How does a binder grip a surface where greasy side chains lie next to charged ones? It has to cover the hydrocarbon while leaving each charge either a partner or access to water. That is the problem posed by this site on a SnoaL-like domain protein from Alteromonadales, approached here with a helical minibinder of 94 residues. All structures and binding effects described here are computed predictions, not measurements.

Target sequence: MDKAILDRFIDVYQSLNKDNLQLLDEIYHPDIQFADPLHAVNGLGDLRDYFKNLYANVLSCEFAIEDSYVTENIQSKDHTAFIYWTMYYRHPKLNKGKAISVAGHSCLKFASNKIINHRDYFDVGAMLYRHIPVLGSAVKYIDKRASA

Starting binder: GRAELLREDRRFFERFQRGMRREIRELQADIREAARGSSRGSRSRRQAYLKYLAALRATFRFFQNFFNEFFRQAAQRPPDDIEGDRAFFRSFHQ

In the starting model, the binder's Phe12, Phe16, Phe63 and Phe89 help cover a helical stretch of the target that includes Leu135, Ala138, Tyr141 and Ile142. The binder's Asp9 forms a salt bridge with the target's Arg145, and its Asp30 pairs with Lys93 in a target loop. Each step is compared with the working design, the best one so far.

Arg86Leu, in the binder's third helix, is predicted to leave binding about the same. Arginine donates a hydrogen bond to the backbone of the target's Ala148, whereas leucine rests against that residue and Ala146. The binder also shifts, and its Tyr49 and Tyr52 leave the target's Lys93 while Tyr52 reaches Leu128. Gains and losses may cancel, and arginine stays.

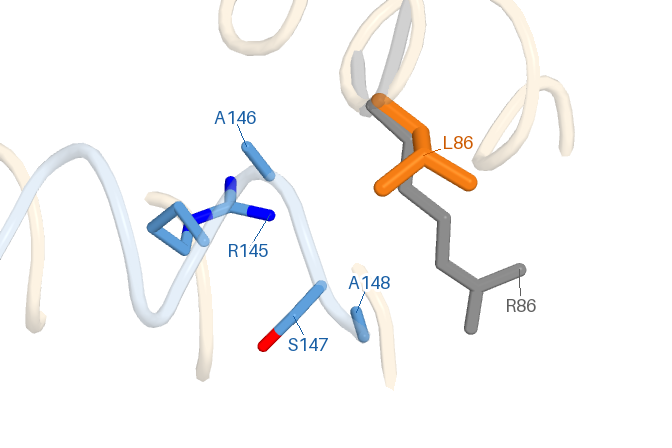
Arg86Leu near target residues Arg145 to Ala148, with the old side chain in gray, the new one in orange and the target's residues in blue. Each close-up shows one of several predicted models, with close polar atoms joined by dashes; only those that persist from model to model count as bonds in the text.

Leu5Pro makes no appreciable difference to predicted binding. Either residue only grazes the target's Tyr141 and Arg145, though a few contacts rearrange elsewhere. Proline usually disrupts a helix, but it may cost little this near the start of the first one. It is not adopted.

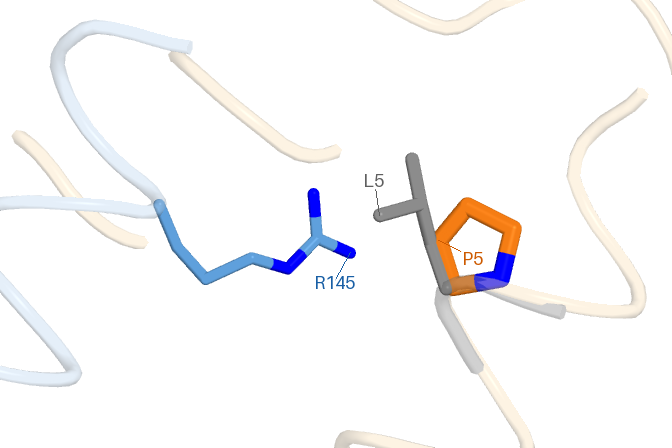
Leu5Pro beside the target's Arg145.

With Tyr49Asp+Ala58His, both in the second helix, modelled binding holds level. Tyrosine lies against the target's Pro92 and Lys93, and aspartate keeps only the lysine contact. Position 58 has no consistent partner before or after. A negative charge near lysine might offset the lost ring, though no salt bridge appears there. The pair is set aside.

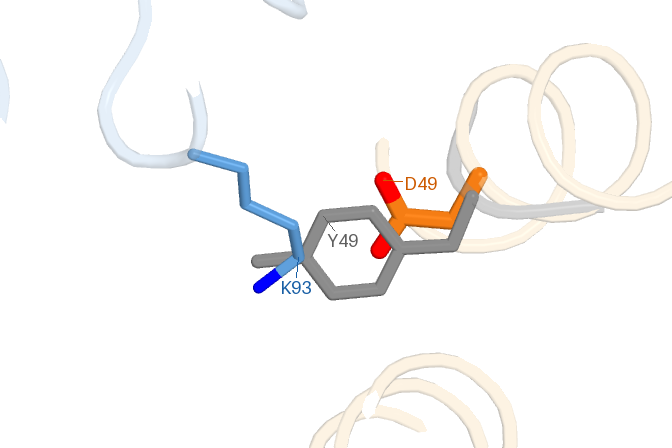
Tyr49Asp beside the target's Lys93.

Ala55Met+Thr59His is predicted to boost binding, and both replacements enter the working design. In the second helix, Ala55 has no lasting contact, but the longer, flexible methionine reaches the target's Leu128 and Ile132. Histidine keeps threonine's contact with the target's Leu135 and adds Tyr129. Fuller coverage of this hydrophobic patch is a plausible cause, but the credit cannot be assigned to either replacement alone.

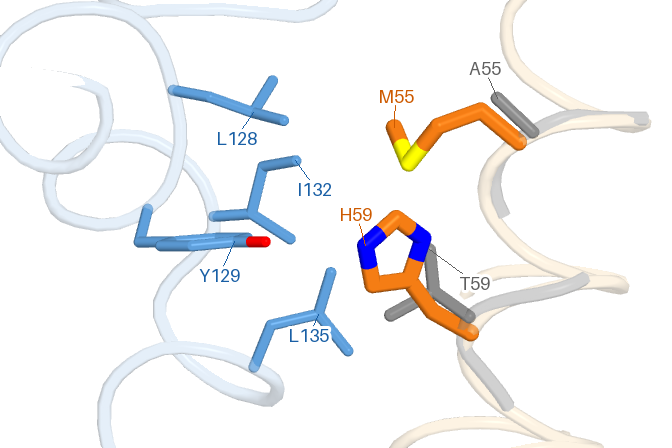
Ala55Met+Thr59His with the target's Leu128, Tyr129, Ile132 and Leu135.

Leu27Thr, in the first helix, boosts predicted binding and is carried forward. Leucine presses against the target's Lys93, while the smaller threonine hardly reaches it. Packing is also lost between the binder's Tyr52 and the target's Leu94, and between the binder's Arg86 and the target's Ala146. A small polar neighbor may suit the lysine, but the contacts do not explain the gain.

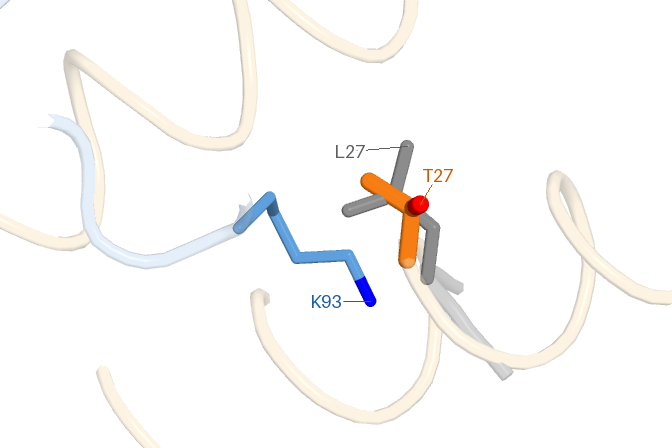
Leu27Thr beside the target's Lys93.

For Leu6Ile, the prediction is essentially unchanged binding. Both isomers sit at the fringe of the interface on the first helix, just brushing the target's Arg145, so moving the side chain's branch point probably alters little. Leucine remains.

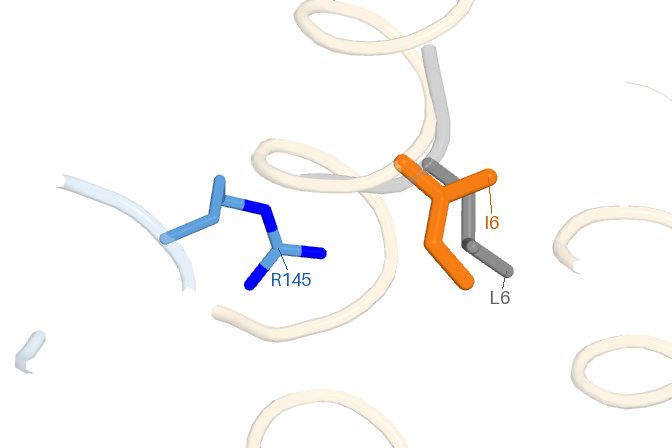
Leu6Ile beside the target's Arg145.

Tyr49Trp is predicted to diminish binding. Tryptophan touches the target's Pro92 and Lys93 just as tyrosine does, but the binder's adjacent Ala48 loses its packing and backbone hydrogen bond with the target's His91. Farther away, the binder's Arg86 regains the target's Ala146. Since the smaller aspartate is tolerated here as part of a pair, the trouble may be extra bulk that unseats the helix from the loop. Tyrosine is retained.

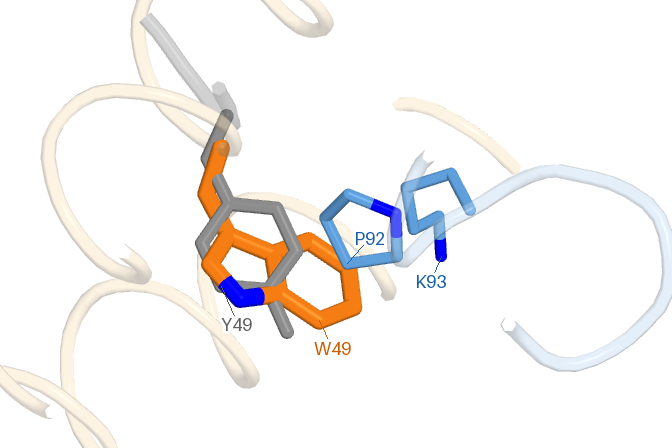
Tyr49Trp with the target's Pro92 and Lys93.

Lys51Gly is predicted to boost binding by a large margin, and it joins the working design. Lysine, on the second helix, leans on the target's Asn57, which glycine scarcely touches. With the long side chain gone, the binder's Gln47 packs against the target's Ala56 and hydrogen-bonds to Asn57, and the binder's Met55 recovers a lapsed contact with the target's Leu128. Glycine normally destabilizes a helix, so the likely benefit is room for its neighbors to settle onto the target.

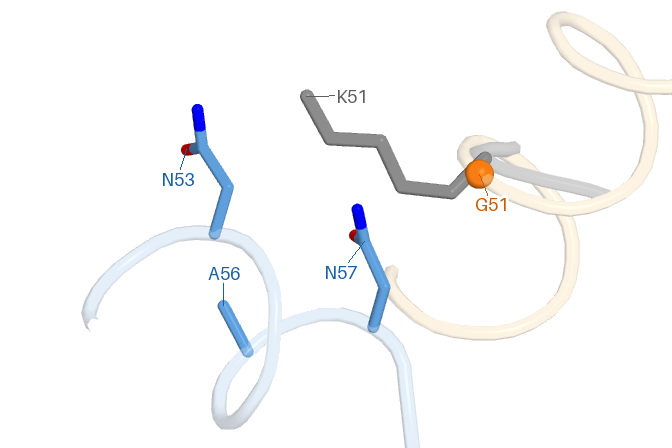
Lys51Gly with the target's Asn53, Ala56 and Asn57.

Glu8Leu has little effect on computed binding and is not kept. This first-helix position reaches the target's Tyr141 through a backbone hydrogen bond, which leucine makes as well. A main-chain contact can survive a complete change of side-chain chemistry, which probably accounts for the indifference.

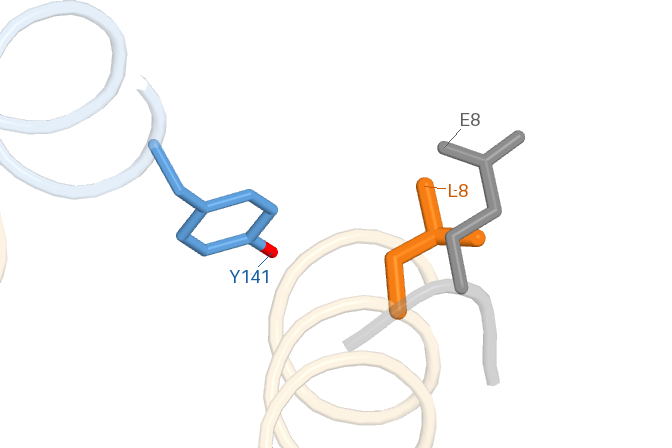
Glu8Leu beside the target's Tyr141.

After Phe12Asn, predicted binding stays about where it is. The phenyl ring, on the first helix, covers the target's Ser137, Ala138 and Tyr141, while asparagine touches only Tyr141. The binder's Glu8 trades its hydrogen bond to that tyrosine for packing and gains a salt bridge to the target's Lys144, and the binder's Phe63 reaches the target's Val139. These adjustments may compensate for the missing ring. The working design keeps phenylalanine.

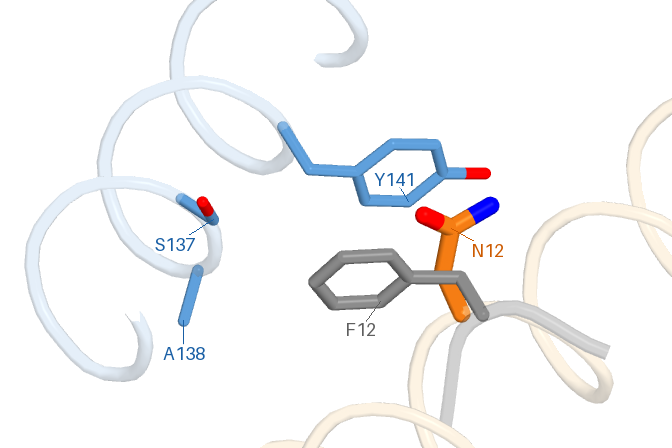
Phe12Asn with the target's Ser137, Ala138 and Tyr141.

Met55Glu+Phe67Ile is expected to diminish binding, so neither replacement goes forward. Both second-helix positions lose their hold on the target: methionine's on Leu128 and Ile132, and phenylalanine's on Ile142. A new salt bridge from the binder's Glu23 to the target's Lys93 apparently does not make up for this. A carboxylate is a poor match for hydrocarbon, and isoleucine may be too short, but their separate costs are unknown.

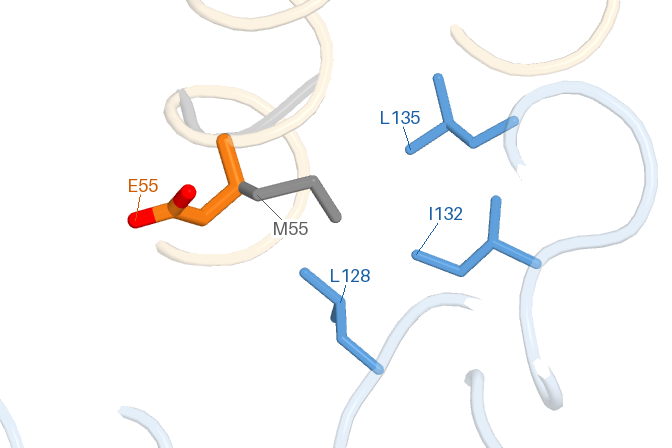
Met55Glu with the target's Leu128, Ile132 and Leu135.

Phe66Tyr comes out neutral for predicted binding. Either ring, on the second helix, lies against the target's Ile142, and the added hydroxyl finds no hydrogen-bond partner on the target. The binder's Phe92 loses touch with the target's Val139 at no evident cost. Phe66 stays.

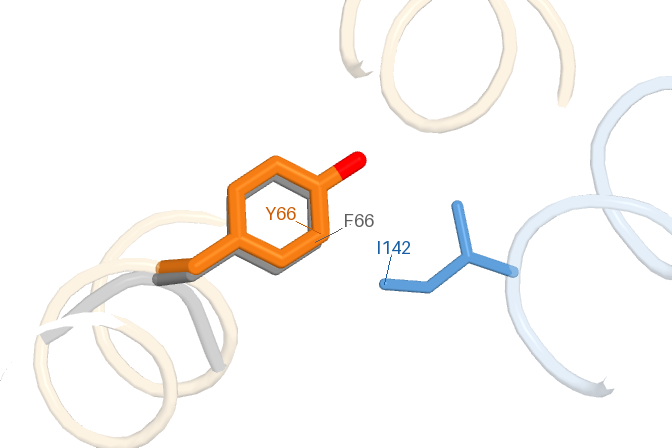
Phe66Tyr beside the target's Ile142.

Tyr52Phe is predicted neither to boost nor to diminish binding noticeably. From the second helix, both rings nestle among the target's His91, Lys93, Leu94 and Ile132. This suggests that the ring does the packing and the hydroxyl is dispensable, but with nothing gained, tyrosine remains.

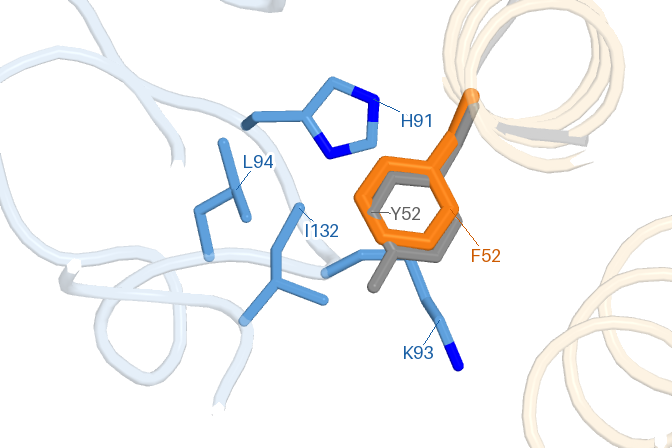
Tyr52Phe with the target's His91, Lys93, Leu94 and Ile132.

Phe92Ile, in the third helix, leaves modelled binding much as before. Phenylalanine spans the target's Val139 and Ile142, and isoleucine keeps only Ile142. As with Phe66Tyr, the valine contact seems expendable. The replacement is not taken up.

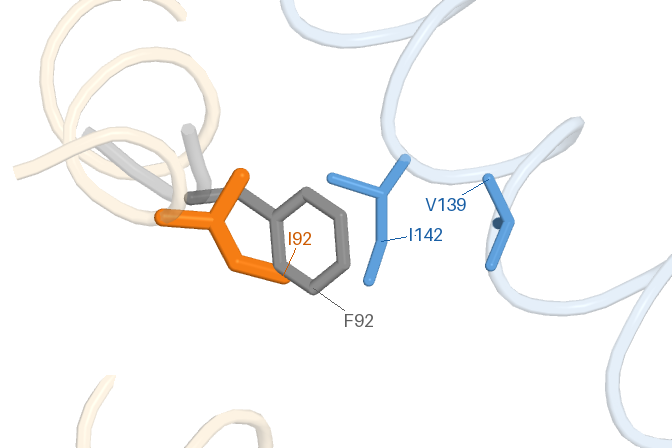
Phe92Ile with the target's Val139 and Ile142.

Leu5Trp+Asp30Gln, both in the first helix, yields no clear change in predicted binding. Where leucine only skims the target, tryptophan lies against its Lys144, Arg145 and Ala148. Glutamine exchanges aspartate's salt bridge to the target's Lys93 for a hydrogen bond and packing, while the binder's Glu23 takes over the charge pairing. The binder's Glu8 loses its backbone hydrogen bond to the target's Tyr141. These effects may balance, and the pair is left out.

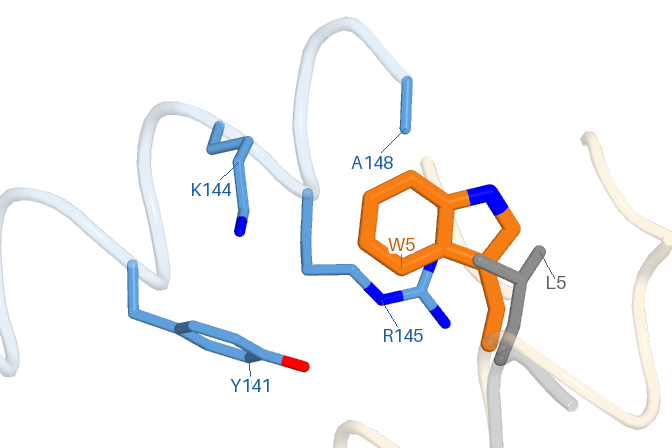
Leu5Trp with the target's Tyr141, Lys144, Arg145 and Ala148.

The best design of the series carries Leu27Thr+Lys51Gly+Ala55Met+Thr59His. Together these replacements are predicted to boost binding greatly over the start, and the interface is modelled with confidence.

Final binder: GRAELLREDRRFFERFQRGMRREIRETQADIREAARGSSRGSRSRRQAYLGYLAMLRAHFRFFQNFFNEFFRQAAQRPPDDIEGDRAFFRSFHQ

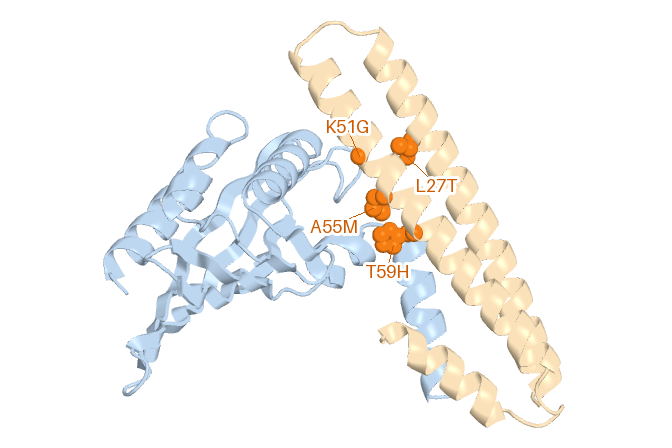
The final complex, with the target in pale blue, the binder in pale orange and the side chains that differ from the start as orange spheres.

For this target, the predictions favor a broad hydrophobic face with polar partners at its edges. The binder's Phe12, Phe16, Met20, Phe63, Phe66, Phe67, Phe89 and Phe92 cover the target from Val134 to Ala146, although positions 12 and 92 each tolerate a smaller residue. An aromatic ring at binder position 52, with or without a hydroxyl, fits the target loop around Lys93. At the edges, the binder's Asp9, Asp30 and His93 pair with the target's Arg145, Lys93 and Asp143, respectively.

The models also favor a long nonpolar side chain at binder position 55 together with histidine at 59, which in the final design hydrogen-bonds to the target's Tyr129. They prefer threonine to leucine at 27 and, most strongly, glycine to lysine at 51, with the binder's Gln47 meeting the target's Asn57. The replacements tried at binder positions 5, 6 and 8 offer little. The choices to avoid, by these predictions, are a ring as bulky as tryptophan at 49 and the combination of a negative charge at 55 with a shorter side chain at 67.